Interviewer: The target is an acylphosphatase from Bacteroidota, and its sequence is: MNSLTRAGITVSGRVQGVGFRMWVKHQARSLDLSGFVRNCPDGSVYVEAEGGKEHVMQLISLCSTGPERSQVVDISYSFMPPTGTPEFIIR
The binder is a nanobody, numbered straight along its chain, and it starts as: QVQLVESGGGLVQAGGSLRLSCTASGYTDDGIITAWYRQAPGKERELVAAIIWDNSTFYADSVKGRFTISRDNTKNTVSLQMDSLKPEDTAVYYCNALVGEGGSQRFRVFWGQGTQVTVSS

Predicted complex (target, then binder):
Amino acid sequence: MNSLTRAGITVSGRVQGVGFRMWVKHQARSLDLSGFVRNCPDGSVYVEAEGGKEHVMQLISLCSTGPERSQVVDISYSFMPPTGTPEFIIR
Amino acid sequence: QVQLVESGGGLVQAGGSLRLSCTASGYTDDGIITAWYRQAPGKERELVAAIIWDNSTFYADSVKGRFTISRDNTKNTVSLQMDSLKPEDTAVYYCNALVGEGGSQRFRVFWGQGTQVTVSS
């Protein structure tokens, strides 16, 4: 049974201005995930990722690390209906 | 104040086995993901294995078939059984957990201090 999973993920901490969005795009593409990543006005980073459940959950775990200069404090996520997005982009 | 304590590292000959344990203290809610990462000298920290709240697991390709992650909720412990160890598995192994703050969808990120695993040829 083929199933797509889509999650919205908010990453909080020292995560803007440290290369986090580029890092997320690299990780997501290597996991064959589509979606996007963007900075939020409150200083957090928001990610939507879509693909196989295992790869979506791997990306959530990887967001705990981030690039070397980042410090991740909190992560929140929720699942949402898949959209069939073909690429992973930075917004 | 959640603390993650790793144990079980050490020196072992290639082909041998070790069992790492990660015990959470100070907070009793299950994490949504508990994972083992490792970092070898000169390399970036890499995901090795993870277990989520529904007991689904995933593993890095380099360790599939050799490593097994498991959870014992009665002891608040997640273990990594490492069999058929190779010199390439030499690294500091870190426990990582995303732990819920009751009543919210927000999860705090915790890291252990790390435990050394050394595999001699």

Designer: Everything here is computed, structures and outcomes alike: a model's scoring of the interface stands in for binding, and nothing is measured.

Interviewer: The first trial makes two replacements in CDR3, Q105V and F107I. How do they alter the interaction with the target?

Designer: In the starting design, Q105 lightly brushes target residues I75, S76 and Y77. F107 pairs backbone to backbone with target I75 and rests its ring on Y77. The interaction is predicted to be greatly diminished, so the starting design stays the parent sequence. The model gives no reliable placement for either new residue, so the contacts can't explain the drop. Losing the aromatic ring beside Y77 may contribute, but the two replacements aren't separated.

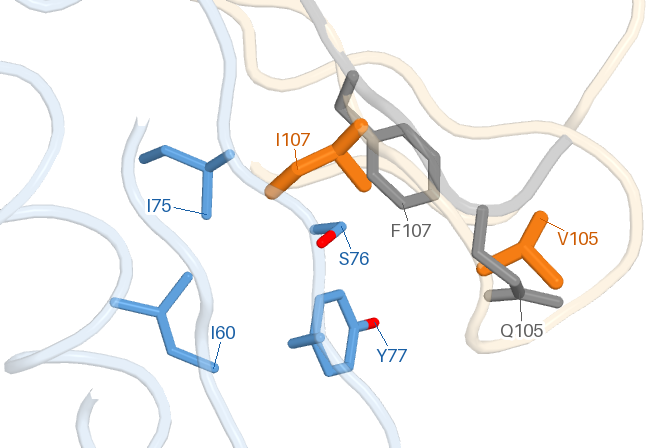
Q105V and F107I in close-up, with the old side chains gray, the new ones orange and target residues I60, I75, S76 and Y77 blue. Throughout, dashed lines are the polar contacts of just the one model drawn; a bond that most other predictions lack is treated as absent in the text.

Interviewer: Next come I32V in CDR1 with I52F and S56T in CDR2. I'm deciding whether to order this variant. Does it bind better or worse than the parent?

Designer: I52 sits against target M57, while I32 and S56 have no lasting contact. The prediction is better binding, and all three replacements carry forward. F52 stays on M57 and T56 joins it there; V32 still touches nothing steadily. Elsewhere, I33 reaches target Y77 and N96 hydrogen-bonds to S64, though Y37 loses its bond to S61 and W111 its contact with S64. The extra nonpolar cover over M57 is a likely reason, but the trial can't say which replacement matters most.

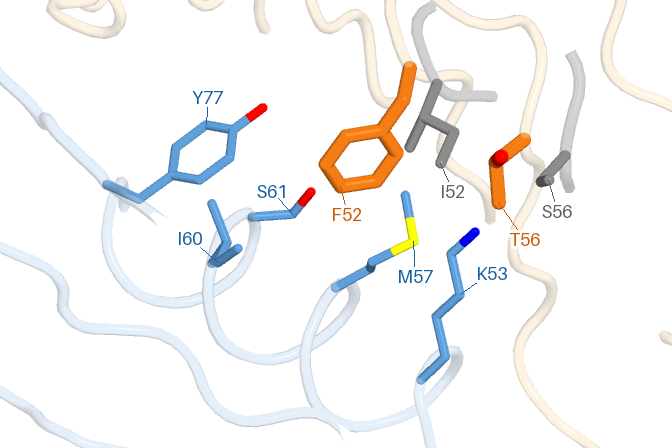
I52F and S56T in close-up, near target residues K53, M57, I60, S61 and Y77.

Interviewer: The third trial is a single replacement in CDR1, I33F. How does it change affinity?

Designer: I33 packs against target Y77 in the parent sequence. The change probably lowers affinity, and by a large margin, so I33 stays. F33 turns up against target S61 instead, and the Y77 contact is gone, even though Y37 gains a hydrogen bond to T65. Phenylalanine is probably too bulky for the space isoleucine fills.

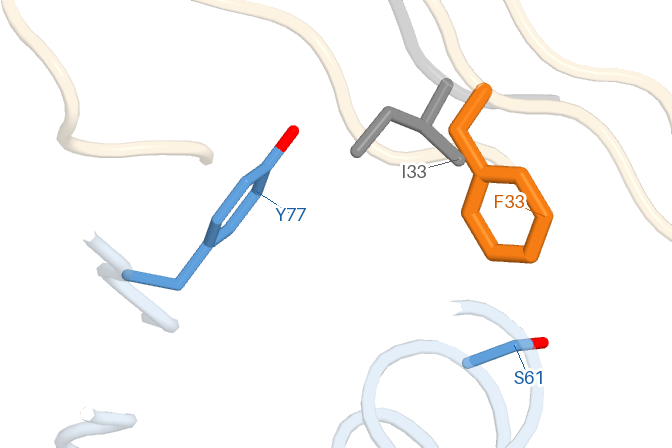
I33F in close-up, with target residues S61 and Y77.

Interviewer: Now three together: F52Y in CDR2, with N96S and L98F in CDR3. What would you expect against the target?

Designer: Before the change, F52 covers target M57, N96 hydrogen-bonds to S64 and L98 packs on I75. Expect much weaker binding, according to the prediction; the parent sequence is unchanged. None of the three new side chains is placed dependably, so there are no new contacts to reason from, and no single replacement can be blamed.

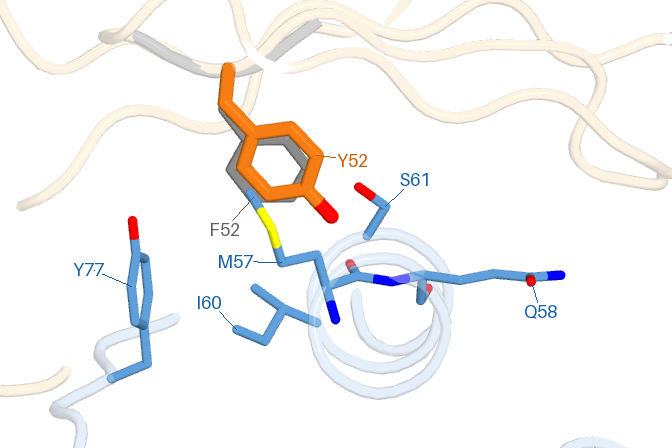
F52Y laid onto the pose of the earlier design, with target residues M57, Q58, I60, S61 and Y77.

Interviewer: If we make V109L, in CDR3, do we lose affinity?

Designer: V109 is a busy residue. It packs on target S64, V72, V73, D74 and I75, and pairs through its backbone with V73. Yes, affinity is predicted to fall, and steeply, so V109 is kept. L109 holds the backbone pairing but its side chain touches only S64 and V72. W111 also leaves T65, while D54 gains a salt bridge with K53. The longer leucine probably fits this crowded spot poorly.

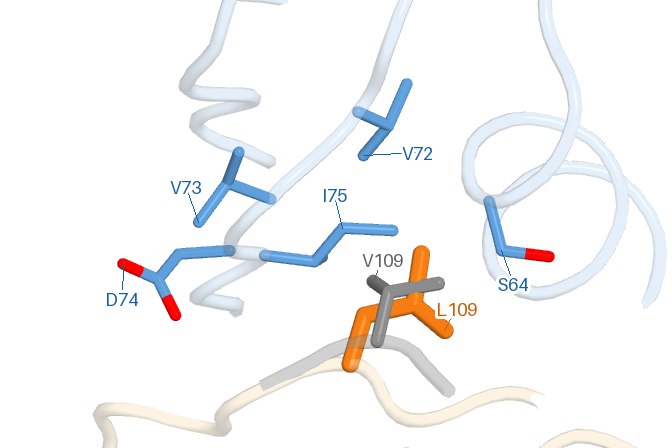
V109L in close-up, with target residues S64, V72, V73, D74 and I75.

Interviewer: The sixth trial returns to CDR2 with F52M and T56V. How is the interaction altered?

Designer: Both F52 and T56 pack on target M57. The interaction is predicted to be diminished, plainly rather than drastically, and neither replacement is adopted. M52 still covers M57, but V56 has only a faint contact with E54. I33 lets go of Y77 and Y37 of T65, against a new Y37 hydrogen bond to S61 and a W53 contact with M57. Loss of the aromatic ring at 52 may play a part, though the pair can't be untangled.

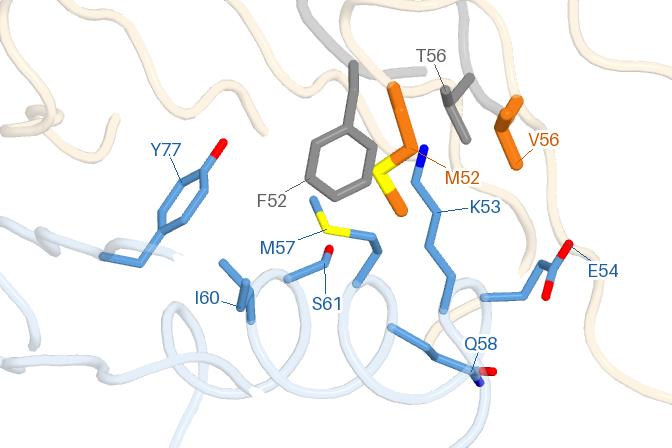
F52M and T56V in close-up, near target residues K53, E54, M57, Q58, I60, S61 and Y77.

Interviewer: Next is F58V, also in CDR2. Would you order it over the parent?

Designer: F58 lies on target E54 and Q58. Yes: binding is predicted to improve, and V58 enters the parent sequence. The smaller valine touches the same two residues. Alongside it, the binder's K64 forms a salt bridge with E54, and Y37 hydrogen-bonds to the backbone of L62. That new pairing of opposite charges is a plausible source of the gain.

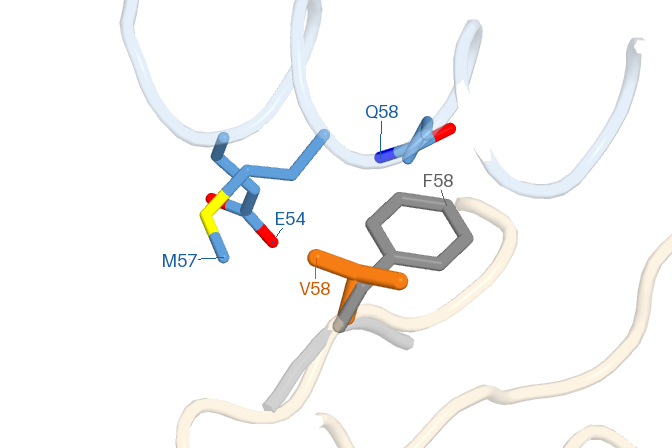
F58V in close-up, with target residues E54, M57 and Q58.

Interviewer: In CDR3, E101F swaps an acid for an aromatic. How does that change affinity?

Designer: E101 has no steady contact with the target. The replacement probably raises affinity, so F101 is carried forward. F101 packs on target D74. R108 now packs on V73 and D74, and Q105 pairs backbone to backbone with Y77. Removing a negative charge from the neighbourhood of acidic D74 likely helps.

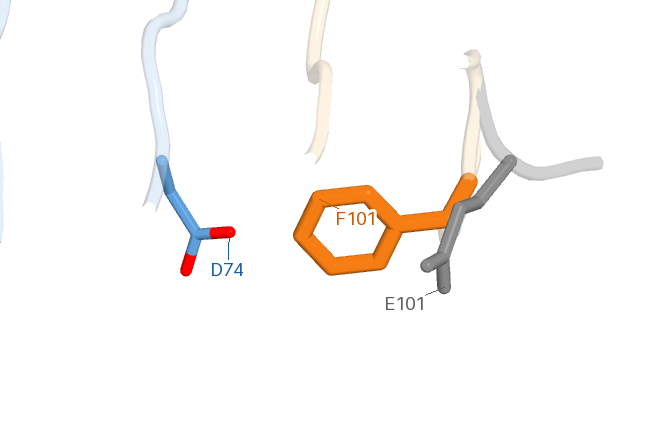
E101F in close-up, with target residue D74.

Interviewer: What would you expect from S104A, a little further along the loop?

Designer: S104 makes no lasting contact either. Expect roughly unchanged binding, by this prediction; the parent sequence keeps S104. A104 comes only marginally near target Y77. With so little contact before or after, a small side chain of either kind seems tolerable.

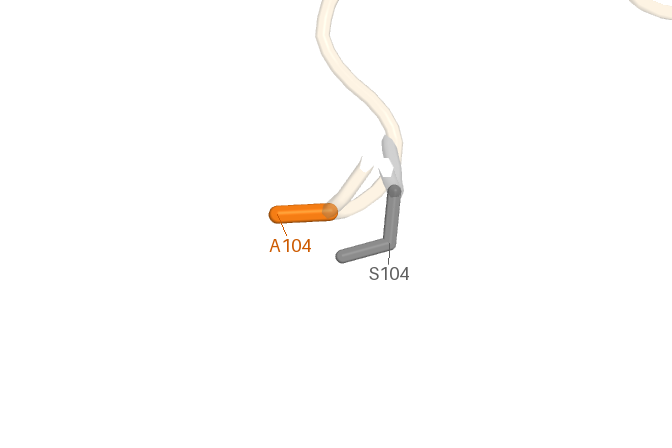
S104A in close-up, where no target residue is close enough to be drawn.

Interviewer: If we make N96T, at the start of CDR3, do we lose affinity?

Designer: N96 touches target S64 only lightly. Yes, affinity is predicted to fall a long way, and N96 stays. T96 has no steady contact. Y37 loses its bond to the backbone of L62, R108 leaves D74 and V109 leaves S64; new contacts from Q39 to E68 and L98 to S64 don't make up for it. Threonine lacks asparagine's amide group, which may be hard to replace here.

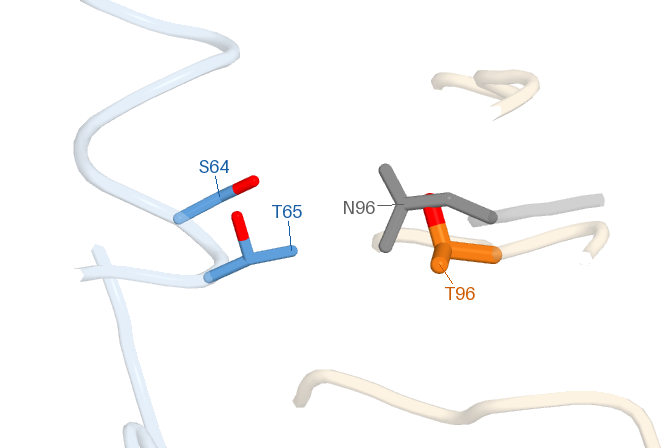
N96T in close-up, with target residues S64 and T65.

Interviewer: Then three CDR3 replacements at once: G100L, R106K and F107L. How do they alter the interaction?

Designer: G100 touches nothing steadily, R106 packs on target S76, and F107 pairs with the I75 backbone while resting on Y77. The interaction is predicted to be essentially unaltered, and the parent sequence stands. L107 keeps both F107 contacts, K106 shifts to D74, and L100 remains without a steady partner. N96 gains a hydrogen bond to S64 as Q105 loses its backbone pairing with Y77. Leucine is probably large and nonpolar enough to stand in for phenylalanine at 107.

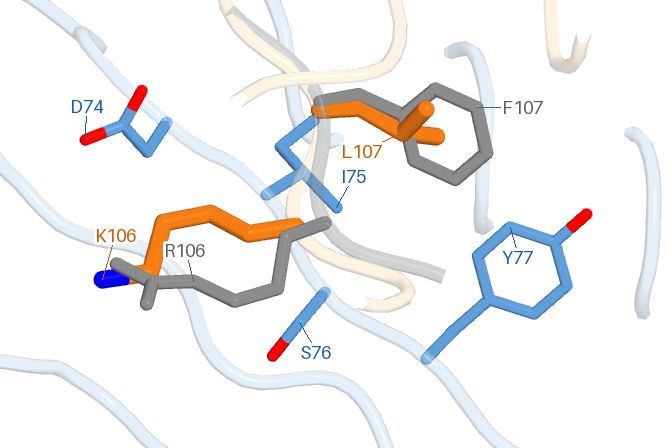
R106K and F107L in close-up, with target residues D74, I75, S76 and Y77.

Interviewer: N96H comes with R108E in the next trial. Better or worse than the parent, if I'm choosing what to order?

Designer: N96 lightly meets target S64, while R108 packs on V73 and D74 and forms a salt bridge with D74. Worse, by a large predicted margin; both original residues remain. H96 packs on T65, but E108 puts a negative charge close to the negative D74. R106 picks up a salt bridge with D74, yet F101 loses its contact there. Charge repulsion is a likely contributor, although N96H may share the blame.

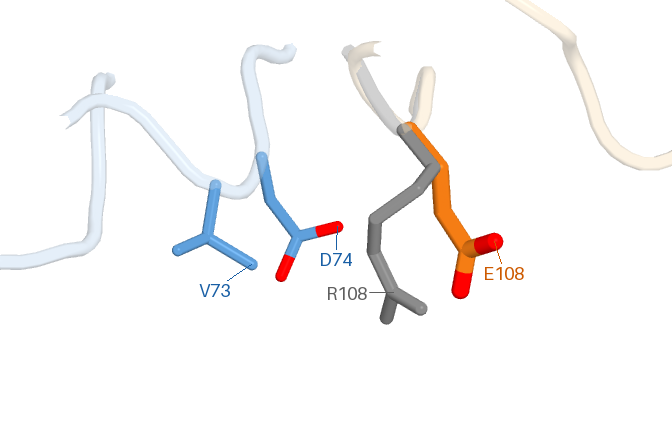
R108E in close-up, with target residues V73 and D74.

Interviewer: What about R106K alone? How does it change affinity?

Designer: R106 packs on target S76. The replacement probably leaves affinity unchanged, so the parent sequence keeps R106 for now. K106 packs on S76 just as before, and the positive charge is retained, which probably explains the tolerance.

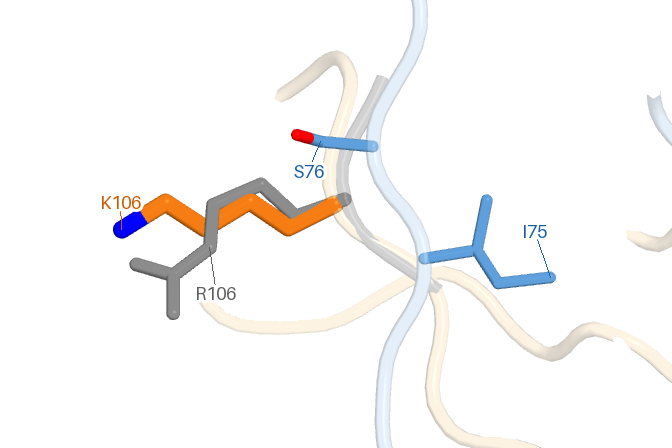
R106K in close-up, with target residues I75 and S76.

Interviewer: A50H puts a much larger residue at the edge of CDR2. What would you expect?

Designer: A50 just grazes target S61. Expect much weaker binding, on this prediction, and A50 is retained. H50 actually gains a hydrogen bond and packing with S61. But Y37 loses the L62 backbone, T56 loses M57, and the backbone of Y59 loses Q58. The bulk of histidine probably disturbs its neighbours more than the new bond repays.

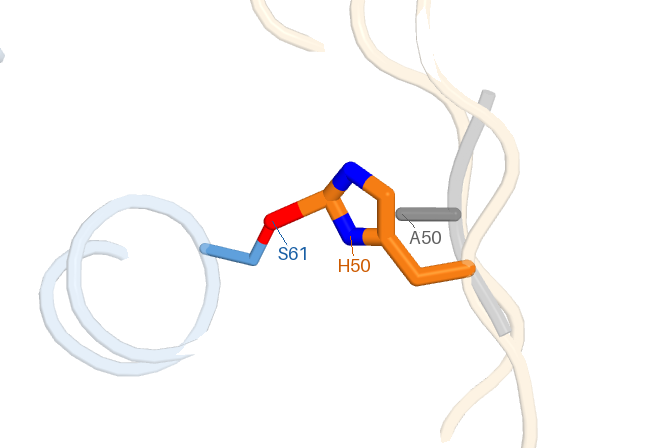
A50H in close-up, with target residue S61.

Interviewer: F52Y now gets a trial of its own. Do we lose affinity?

Designer: F52 packs on target M57. Yes, a large fall is predicted, so F52 remains. Y52 still lies on M57, and W53 joins it, but T56 leaves M57, the Y59 backbone leaves Q58, and K64 loses its salt bridge with E54. The added hydroxyl is probably unwelcome in a nonpolar setting.

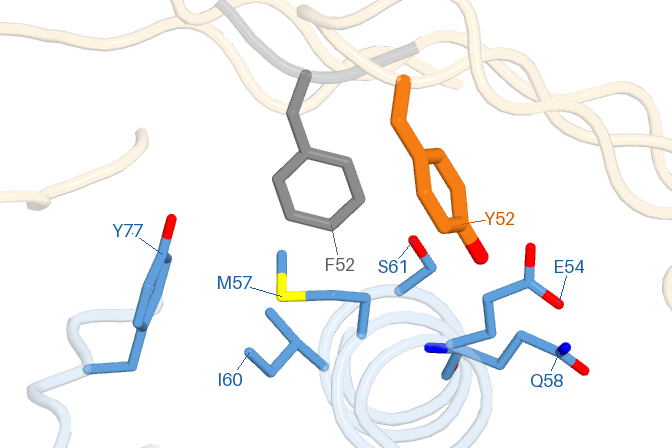
F52Y in close-up, with target residues E54, M57, Q58, I60, S61 and Y77.

Interviewer: The next trial combines V58F, Y59R and F101I. How is the interaction altered?

Designer: V58 packs on target E54 and Q58, the Y59 backbone hydrogen-bonds to Q58, and F101 packs on D74. The interaction is predicted to be diminished, and the parent sequence holds. F58 keeps its predecessor's contacts, but R59 only skims E54 and I101 only skims D74. I33 loses Y77, L98 loses I75, and Y37 loses the L62 backbone. Isoleucine's smaller surface may weaken the D74 contact, but the three effects are inseparable.

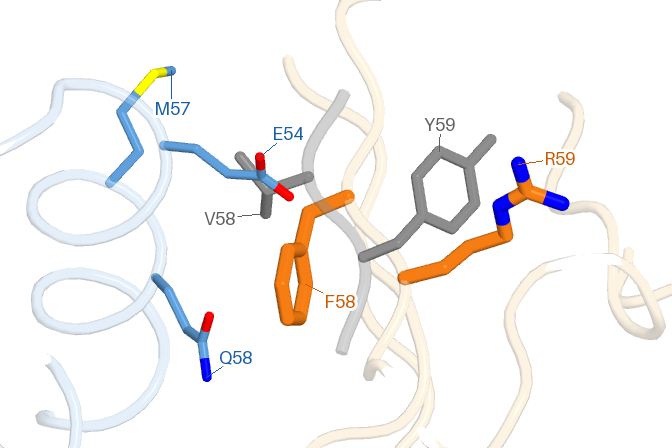
V58F and Y59R in close-up, with target residues E54, M57 and Q58.

Interviewer: W53I in CDR2 is then paired with R106K. Would you order that over the parent?

Designer: W53 barely reaches target Y77, and R106 packs on S76. Yes, better binding is predicted, and both replacements join the parent sequence. I53 has no steady contact, while K106 stays on S76. Since R106K alone made no clear difference, W53I probably matters here, alone or in combination. The contacts don't show why.

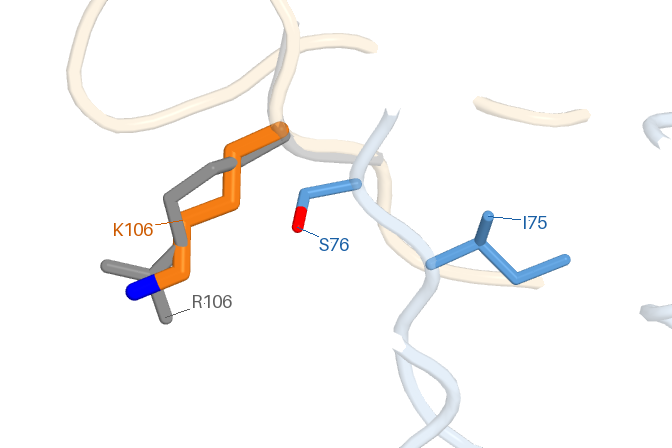
R106K in close-up, with target residues I75 and S76.

Interviewer: And F52L, Q105V and F107V together? How do they change affinity?

Designer: F52 covers target M57 and I60, Q105 pairs backbone to backbone with Y77, and F107 pairs with I75 and packs on Y77. Affinity is probably lowered, by a wide margin, so none is adopted. L52 keeps only M57. V105 packs on Y77 without the backbone pairing; V107 keeps its pairing but packs on I75 instead. I33 shifts from Y77 to M57, I60 and S61, and L47 loses S61 and L62. Smaller side chains at 52 and 107 probably cover less of the target, though no single culprit is isolated.

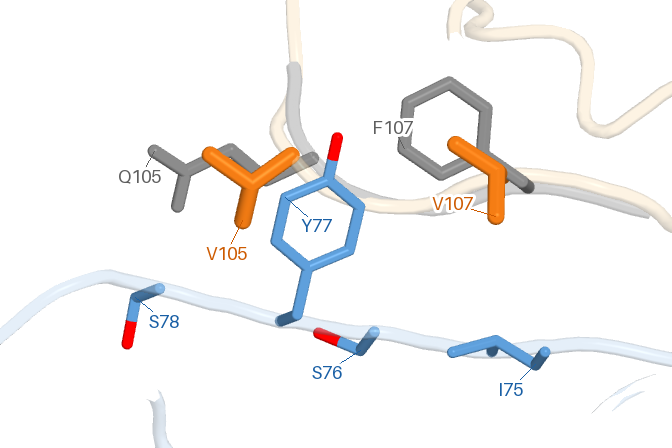
Q105V and F107V in close-up, with target residues I75, S76, Y77 and S78.

Interviewer: Which sequence is the overall best, then?

Designer: The one carrying W53I and R106K, on top of I32V, I52F, S56T, F58V and E101F. It is predicted to bind far better than the starting design: QVQLVESGGGLVQAGGSLRLSCTASGYTDDGVITAWYRQAPGKERELVAAIFIDNTTVYADSVKGRFTISRDNTKNTVSLQMDSLKPEDTAVYYCNALVGFGGSQKFRVFWGQGTQVTVSS

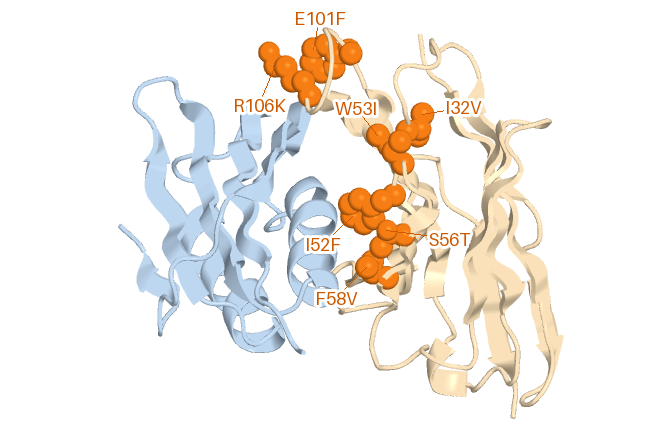
The whole final complex, with the target pale blue, the binder pale orange and the side chains that differ from the start shown as orange spheres.

Interviewer: What does this target want from a binder?

Designer: The predictions favor a nonpolar aromatic at 52, over target M57 and I60. Tyrosine is clearly disfavored there; methionine and leucine also sat in losing combinations. Threonine at 56 adds cover on M57. At 58, valine is preferred to phenylalanine, beside a K64 salt bridge with E54. Isoleucine at 33 and alanine at 50 are best left alone, since bulkier replacements cost a lot.

Along the target's strand from V73 to Y77, keep V109 and the backbone pairings of CDR3. Position 107 wants a large nonpolar side chain: phenylalanine or leucine serves, while isoleucine and valine failed only alongside Q105V, so their own effect is uncertain. Near acidic D74, favor phenylalanine at 101 and a positive charge at 108, and avoid acids, remembering that R108E was tried only with N96H. Lysine and arginine look interchangeable at 106. Keep N96, despite its slight contact. Isoleucine at 53 is favored too, for reasons the contacts leave open.